# Nanobody variants against a Bacillota L,D-transpeptidase domain

The starting design is a nanobody (VHH) that sets all three of its CDR loops against a mostly loop-built surface of the target, an L,D-transpeptidase catalytic domain-containing protein from Bacillota. All structures and binding outcomes here are computed, not measured.

Target sequence: MYIVKKEFVNQEKNYLLKLNRTAHKLEIYQKADNSVLNEHYSIRPDFDSSGYMMYEKLKSVDCIFGGEKSPTPMGIFKVEKKSAEEYISGYYPKRGKVKFFGYLVIFEDYFIHSDLYDAEVTRETMQDHDTISKDDTFTSGCIRITQSELKWLVENIEPGTTVIM

Starting design: QVQLVESGGGLVQPGGSLRLSCAASGFTFRFYPMTWVRQAPGKGPEWIAVIYLNGSTDRTDSTKGRFTISRDNAKNTLYLQMTSLKPEDTALYYCAKIPSFGTPFDASYRGPGTQVTVSS

A model of the two together, with the target as the first chain:
């Protein structure tokens, strides 16, 4: 159960995303249903829930995120937009262009996305690369998850969904 | 909407010093590593230095420690202190935001640059 003040979340969205930096997990929460709420009130009948939202963890996915030099920003954000389309980077020194398929924009240019693929990779060949990363243990700030988990997020997470990082 | 404006360039004699400034707006400055890049005539862009969110820095060996990058998050300003300037330091100097994904050489993440000319 995750309990949070209503002012910190978008109450109109079913899901909430939370970065667990210690566990290296992106945690996916959904609004607690009536049975979960009733069980909570039965244990703590004096708890005043009027100012709070209650969420239950749906799942927890492995991720990497910003390293010490370029950490993923701390704070409470809302998903700005999402896309199922490929994203092609600008040119990286010594690496050239890279791409990924699907993403969520948390804010500005901080994304949740998949592993980086070389420019020749296509949707037909990308299945061989369903890893968080072959070579990286941290990013420059984005949250990176597997391609299959990202597909679920793109399909189910709406713009306006709260992201706690 | 990244906006970066460099200043402080000019003509200076060998052995002189300059302090470049870069005024930033249109993004949350404190959340991004910032870098200086230079481009001399007839050469490709050369990375000079980067300052990270934790305050640590890296810099290119080619300047032999003569250039120091710093930032003031309260003023949204990036700096490059240059000392012991040499004719080979003559270049257009750009500041850039290092995006979470992409390259600081992209014009959407850098300023127009300030010219530094080291000549007697």
């Amino acid at each position: 159960m995750y309990i949070v003040k209503k002012e910190f979340v978008n109450q109109e969205k079913n899901y909430l995303l939370k970065l667990n930096r210690t566990a290296h997990k992106l945690e996916i929460y959904q609004k607690a249903d009536n049975s979960v709420l009733n069980e909570h009130y039965s244990i703590r009948p004096d708890f005043d829930s009027s100012g709070y939202m209650m969420y239950e963890k749906l799942k927890s996915v492995d991720c990497i995120f910003g390293g010490e030099k370029s950490p993923t920003p701390m704070g409470i954000f809302k998903v700005e937009k999402k896309s199922a389309e490929e994203y092609i980077s600008g040119y990286y020194p010594k690496r050239g262009k890279v791409k990924f398929f699907g993403y969520l924009v948390i804010f500005e240019d901080y994304f949740i996305h998949s592993d980086l693929y070389d420019a020749e990779v296509t949707r037909e060949t990308m299945q061989d690369h369903d890893t968080i990363s072959k070579d990286d243990t941290f990013t420059s700030g984005c949250i990176r998850i597997t391609q299959s988990e990202l597909k679920w997020l793109v399909e189910n997470i709406e713009p306006g969904t709260t992201v706690i990082m | 909407q990244v906006q970066l404006v460099e200043s402080g360039g000019g003509l200076v004699q060998p052995g002189g010093s300059l302090r470049l400034s870069c005024a930033a707006s249109g993004f949350t400055f404190r959340f991004y590593p910032m870098t200086w890049v230079r481009q001399a005539p007839g050469k490709g862009p050369e990375w000079i230095a980067v300052i990270y969110l934790n305050g640590s820095t890296d810099r290119t060996d080619s300047t032999k420690g003569r250039f120091t990058i710093s930032r003031d998050n309260a003023k949204n300003t990036l700096y490059l202190q240059m000392t012991s300037l040499k004719p080979e330091d003559t270049a257009l100097y750009y500041c850039a935001k290092i995006p979470s994904f992409g390259t600081p050489f992209d014009a959407s993440y850098r300023g127009p640059g300030t010219q530094v000319t080291v000549s007697s």

Numbering is sequential along each chain and follows no antibody scheme. In CDR1, F31 rests against target P73, F107 and Y110, while T28 and Y32 hydrogen-bond to target E108. CDR2 lies along target K69, S70 and P71. In CDR3, K97 forms a salt bridge with target D109, F101 nestles against target Y87 and F100, and T103 meets target G90 and Y91.

Each step makes substitutions in the template, the best design so far. They carry forward only when the variant becomes the new template.

## CDR1 and CDR3 around the target's acidic patch

Step 1 combines Y32→V, L53→I and T103→L, and predicted affinity is much lower. In the template, Y32 hydrogen-bonds to target E108 and D109, L53 lies against target S70 and P71, and T103 hydrogen-bonds to the backbone of target Y91. Valine and leucine lack the hydroxyls they replace, which may matter, but the variant has no reliable pose to inspect.

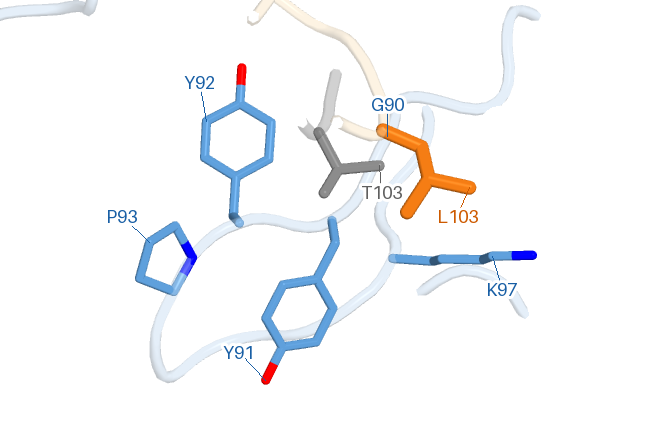
T103→L near target G90, Y91 and Y92, with the old side chain gray, the new one orange and target residues blue. Dashes in these pictures mark polar contacts in a single prediction; the discussion ignores those that don't recur across predictions.

With Y32→N, K97→Y and S100→L, step 2 is predicted to destabilize the complex greatly. All three original residues engage target D109: Y32 by a hydrogen bond, K97 by a salt bridge and S100 through its backbone. The variant's placement is uncertain, though removing a positive charge and shortening a hydrogen-bond donor plausibly suits this acidic patch poorly.

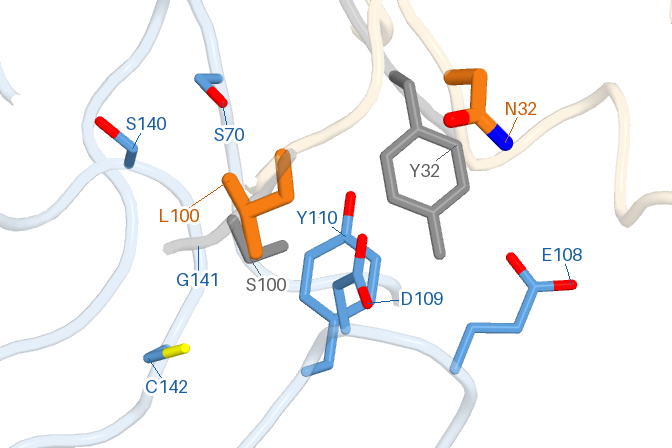
S100→L and Y32→N beside target E108, D109 and Y110.

Step 3 makes F27→R, F31→L and P33→V, and the predicted effect is negative. Binder F27 and P33 only graze the target, whereas F31 fits against target P73, F107 and Y110. Leucine offers those rings no flat aromatic face, a possible explanation that cannot be checked without a dependable pose.

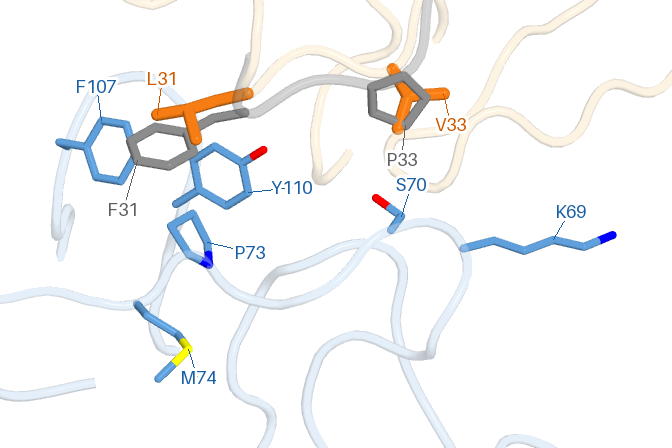
F31→L and P33→V with target S70, P73, F107 and Y110.

Step 4 brings S56→T, S100→P and F105→E, and predicted affinity is much higher. Binder position 56 still only brushes target K69, and E105 gives up the phenylalanine's contact with target P93. P100 cannot donate serine's backbone hydrogen bond to target D109, but its ring packs against target D109, Y110 and C142. Next door, binder F101 now reaches target F111, H113 and C142, while T103 barely meets target G90.

Proline may both fill this spot and stiffen CDR3 in a useful shape, although its share of the gain is not isolated. The variant becomes the template, with all three substitutions.

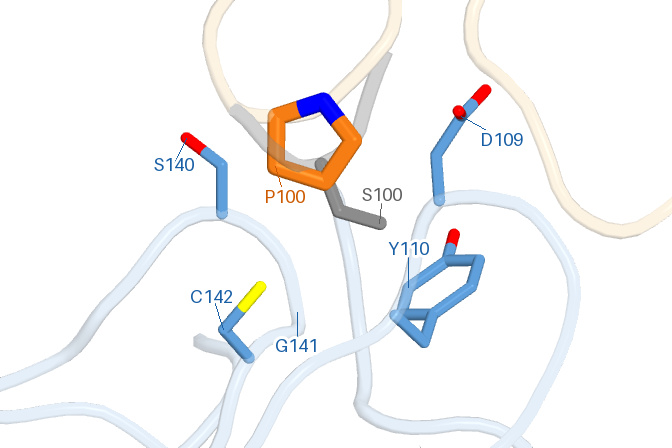
S100→P beside target D109, Y110, S140, G141 and C142.

In step 5, T28→H, Y32→S and T103→E make the modelled interface deteriorate sharply. The template's T28 and Y32 both hydrogen-bond to target E108, and the Y32 ring lies along target E108, D109 and Y110. Binder T103 has little contact to lose. No trustworthy pose emerges, but serine is probably too short to do the tyrosine's work.

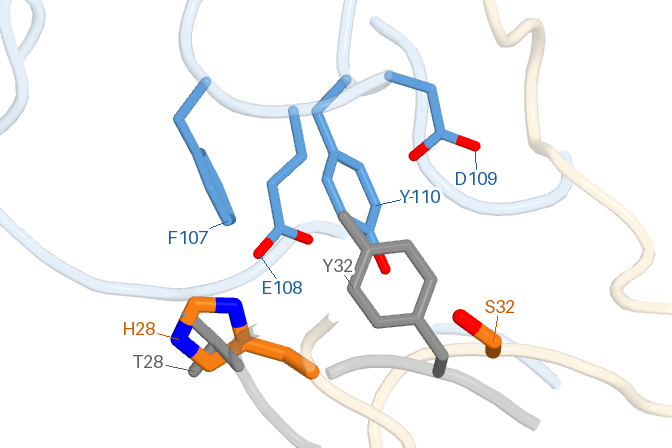
Y32→S and T28→H with target F107, E108, D109 and Y110.

## The aromatic pocket and the CDR2 edge

Step 6 introduces F31→Y, T56→S and F101→H, and the modelled interface improves. Y31 keeps the phenylalanine's contacts, and the restored S56 stays at the fringe of target K69. H101 still sits among target Y87, F100 and F111. It leaves target H113 and C142, but hydrogen-bonds to target D109 and, through its backbone, to target S89.

Elsewhere, binder P100 reaches target S140, T103 pairs backbones with target Y91, and E105 forms a salt bridge with the target's K97. Histidine's polar ring may suit an aromatic pocket with an acidic rim, though the credit belongs to the set. This variant is now the template.

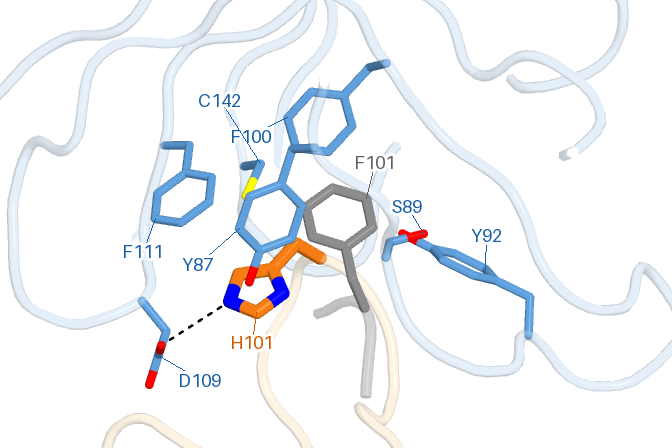
F101→H among target Y87, S89, F100, D109 and F111.

After L53→Q, N54→E and T103→D in step 7, predicted affinity is lower. Q53 gains a hydrogen bond to target S70 but lacks leucine's backbone pairing with target K69, which E54 touches much as asparagine does. D103 trades the backbone bond to target Y91 for a salt bridge with target K97, and binder E105 loses its own bridge to that lysine. The new acid may therefore just displace an existing partner.

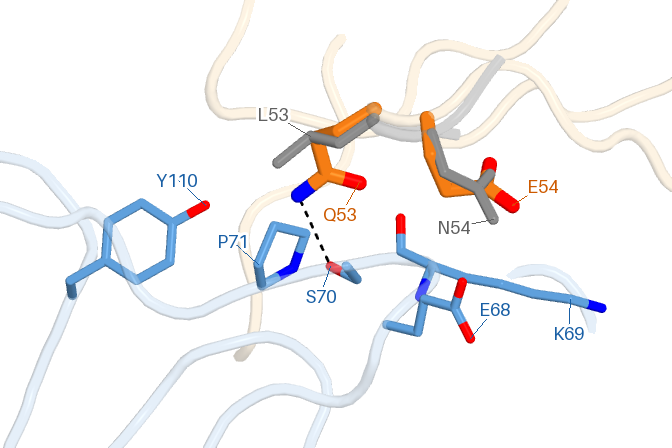
L53→Q and N54→E along target E68, K69, S70 and P71.

Step 8 tries L53→R, S56→W and H101→N, with a strongly negative predicted effect. CDR2 gains contacts: R53 keeps leucine's and adds a hydrogen bond to the backbone of target P71, while W56 leans on target K69. N101, however, touches target H113 and C142 in place of Y87, F100, D109 and F111. Losing the ring in this pocket plausibly outweighs the additions at the edge.

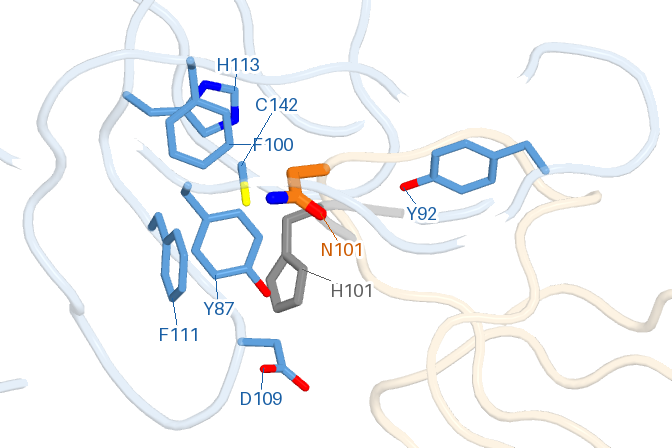
H101→N with target Y87, F100, F111, H113 and C142.

Y31→I, N54→F and P104→H, in step 9, are predicted to destabilize the complex. I31 holds on to target F107 and Y110 but no longer reaches P73. Binder position 54 shifts from target K69 to P71, and H104 settles against target Y91 as binder T103 loses its backbone bond there. The new packing apparently fails to repay these losses.

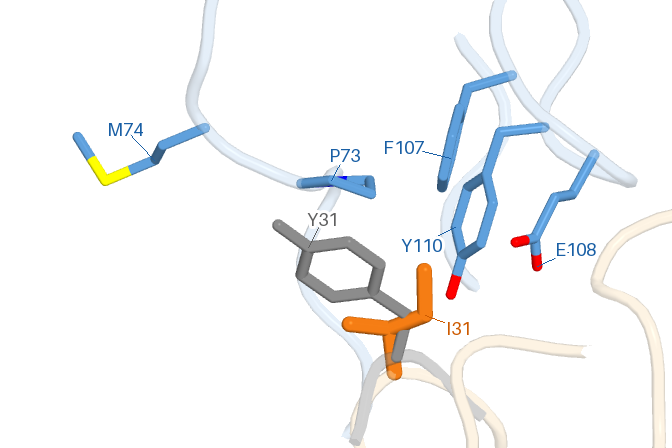
Y31→I beside target P73, F107 and Y110.

Step 10 makes Y52→R, L53→F and Y109→P, and the modelled interface deteriorates severely. R52 remains against target K69, putting like charges close together. F53 touches target P71 but loses S70 and the backbone bond to K69. The template's Y109 packs against and hydrogen-bonds to target D109, whereas proline makes no lasting contact. Any of these changes could contribute.

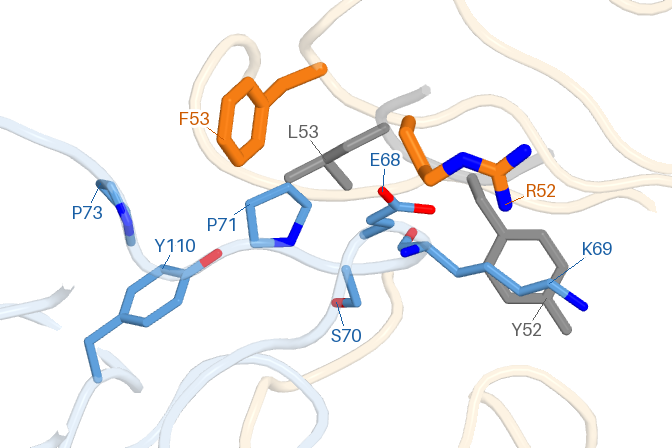
L53→F and Y52→R near target K69, S70 and P71.

With P33→R, L53→Q and G102→Q in step 11, predicted affinity is essentially unchanged, and the template stays. Binder positions 33 and 102 remain marginal to the interface. This time Q53 preserves the backbone bond to target K69 and the packing on S70 and P71, adding hydrogen bonds to target S70 and Y110. Such gains may offset losses in CDR3, including the bond from H101 to target D109.

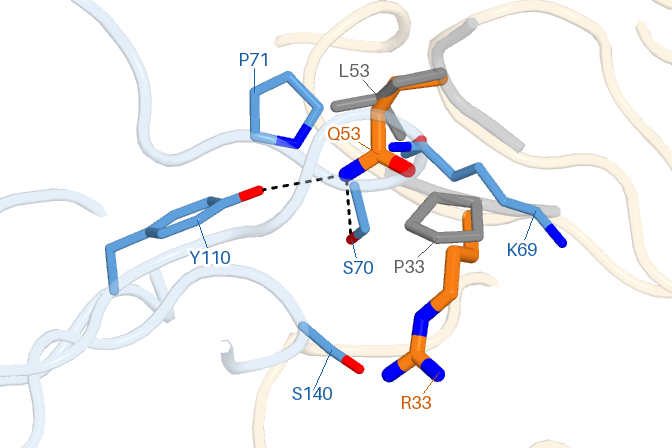
L53→Q and P33→R with target K69, S70, P71, Y110 and S140.

## The CDR3 turn and its flanking contacts

Step 12 combines T28→I, P100→G and T103→V, and predicted affinity is far lower. I28 keeps its backbone bond to target E108 but loses the side-chain one. V103 touches target Y92 instead of pairing with Y91. G100 replaces proline's packing with backbone hydrogen bonds to target D109, G141 and C142, while binder H101 and E105 lose their polar links to target D109 and K97, respectively. A more flexible, less filled turn may cost more than the new bonds return.

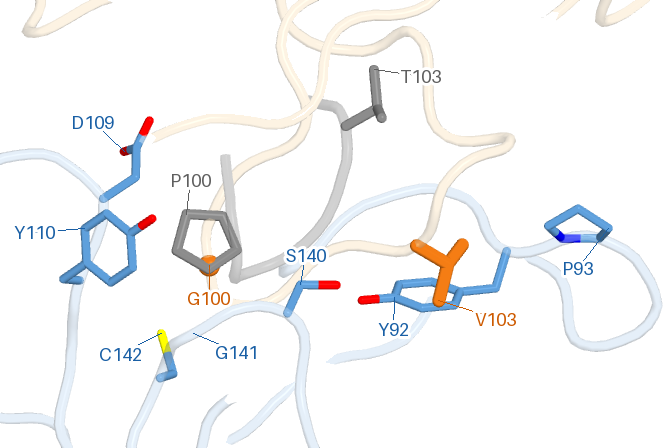
P100→G and T103→V with target Y92, D109, G141 and C142.

For F27→K, Y31→L and P100→L in step 13, the predicted effect is strongly negative. K27 loses an already faint contact with target E108, and L31 no longer packs against target Y110. L100 gains a backbone bond to target D109 but misses S140 and C142. The salt bridge from binder K97 to target D109 also disappears, suggesting a poorer seat on the acidic patch.

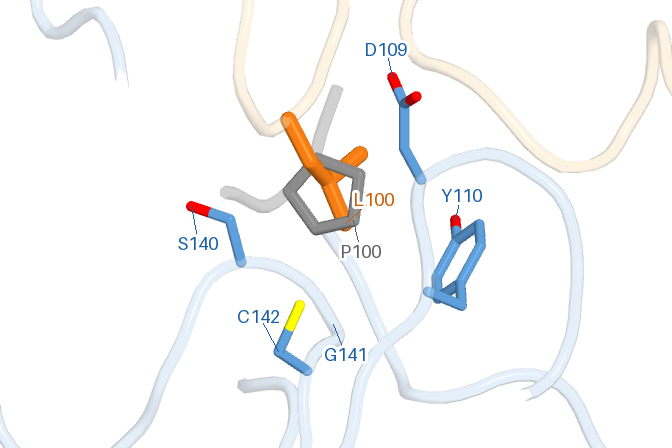
P100→L beside target D109, Y110, S140, G141 and C142.

Step 14 introduces L53→I, G102→Q and S108→A, and the modelled interface deteriorates. Local contacts do not explain this: I53 reproduces leucine's, position 102 still skims the surface, and binder position 108 has no steady partner either way. The cause may be indirect, since H101 loses its hydrogen bond to target D109 and E105 its bridge to target K97.

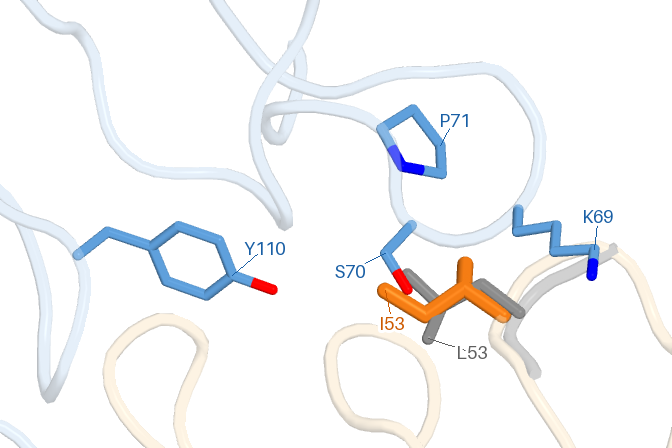
L53→I against target K69, S70 and P71.

Y31→W, S56→Y and G102→L, in step 15, are predicted to destabilize the complex substantially. W31 keeps target P73 and Y110 but loses F107. Y56 and L102 pack against target K69 and S89, respectively, where their small predecessors make little contact. Meanwhile, CDR3 loses polar links to target D109, Y91 and K97, so the added bulk may be shifting the loops.

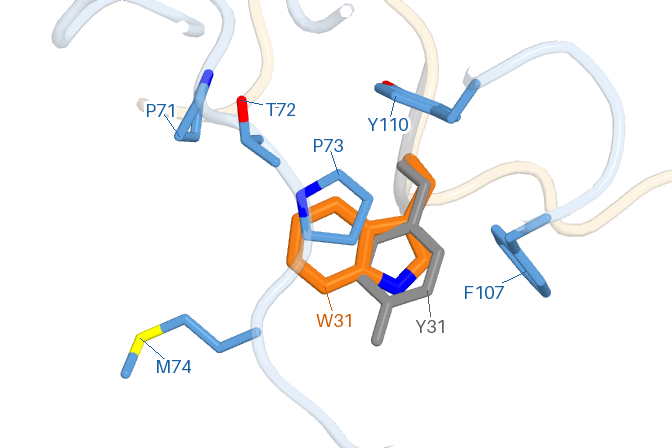
Y31→W with target P73, F107 and Y110.

Step 16 makes Y52→D, P100→R and H101→K, and predicted affinity is much lower. In the template, Y52 rests on target K69, P100 fits beside target Y110 and C142, and H101 occupies the aromatic pocket. The variant cannot be placed reliably, but long, charged chains are plausibly poor replacements for the compact CDR3 rings.

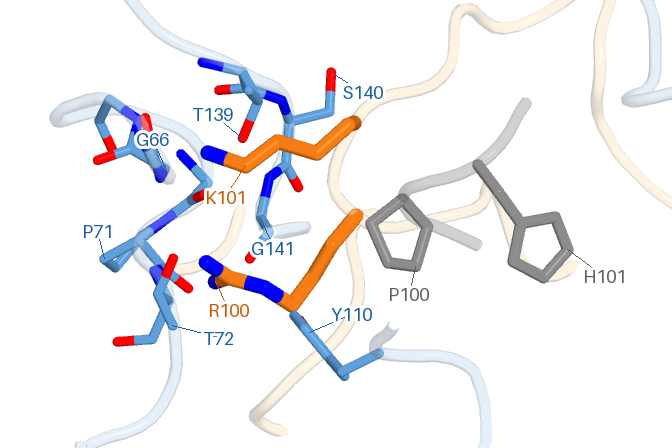
H101→K and P100→R, laid onto the template's pose, near target S70, P71, Y110 and S140.

## The interface as a whole

The best design is the step 6 variant, which differs from the start by F31→Y, S100→P, F101→H and F105→E. Its predicted affinity is much higher than the starting design's, and its interface is modelled with confidence.

Final design: QVQLVESGGGLVQPGGSLRLSCAASGFTFRYYPMTWVRQAPGKGPEWIAVIYLNGSTDRTDSTKGRFTISRDNAKNTLYLQMTSLKPEDTALYYCAKIPPHGTPEDASYRGPGTQVTVSS

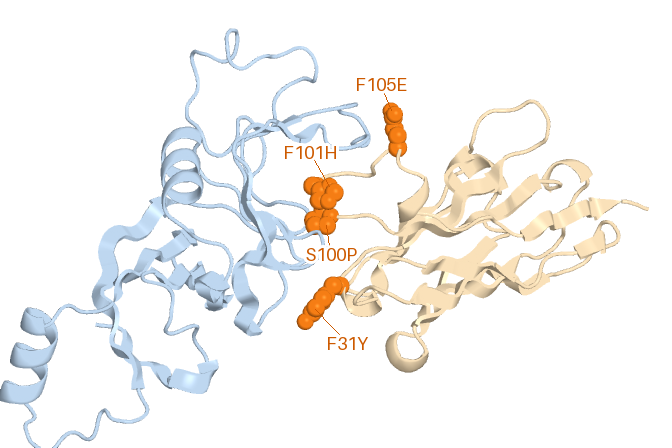
The whole final complex, with the target pale blue, the binder pale orange and side chains that differ from the start as orange spheres.

Because the substitutions come in groups, preferences at single positions are inferences. In CDR3, the predictions favor proline at binder position 100, against target D109, Y110 and S140 to C142. They favor a ring at 101 among target Y87, F100 and F111, where histidine also offers a hydrogen bond. At binder position 31, tyrosine or phenylalanine spans target P73, F107 and Y110 more fully than leucine, isoleucine or tryptophan.

Around target E108 and D109, the predictions favor hydrogen-bond donors and a positive charge, supplied by binder T28, Y32, Y109 and K97. Binder position 53 accommodates leucine or glutamine when its backbone stays paired with target K69, while T103 and E105 secure the other flank at target Y91 and K97. The predictions disfavor variants that strip donors from the acidic patch, put flexible or long charged residues at binder positions 100 and 101, or add aromatic bulk at 56 while giving up central contacts.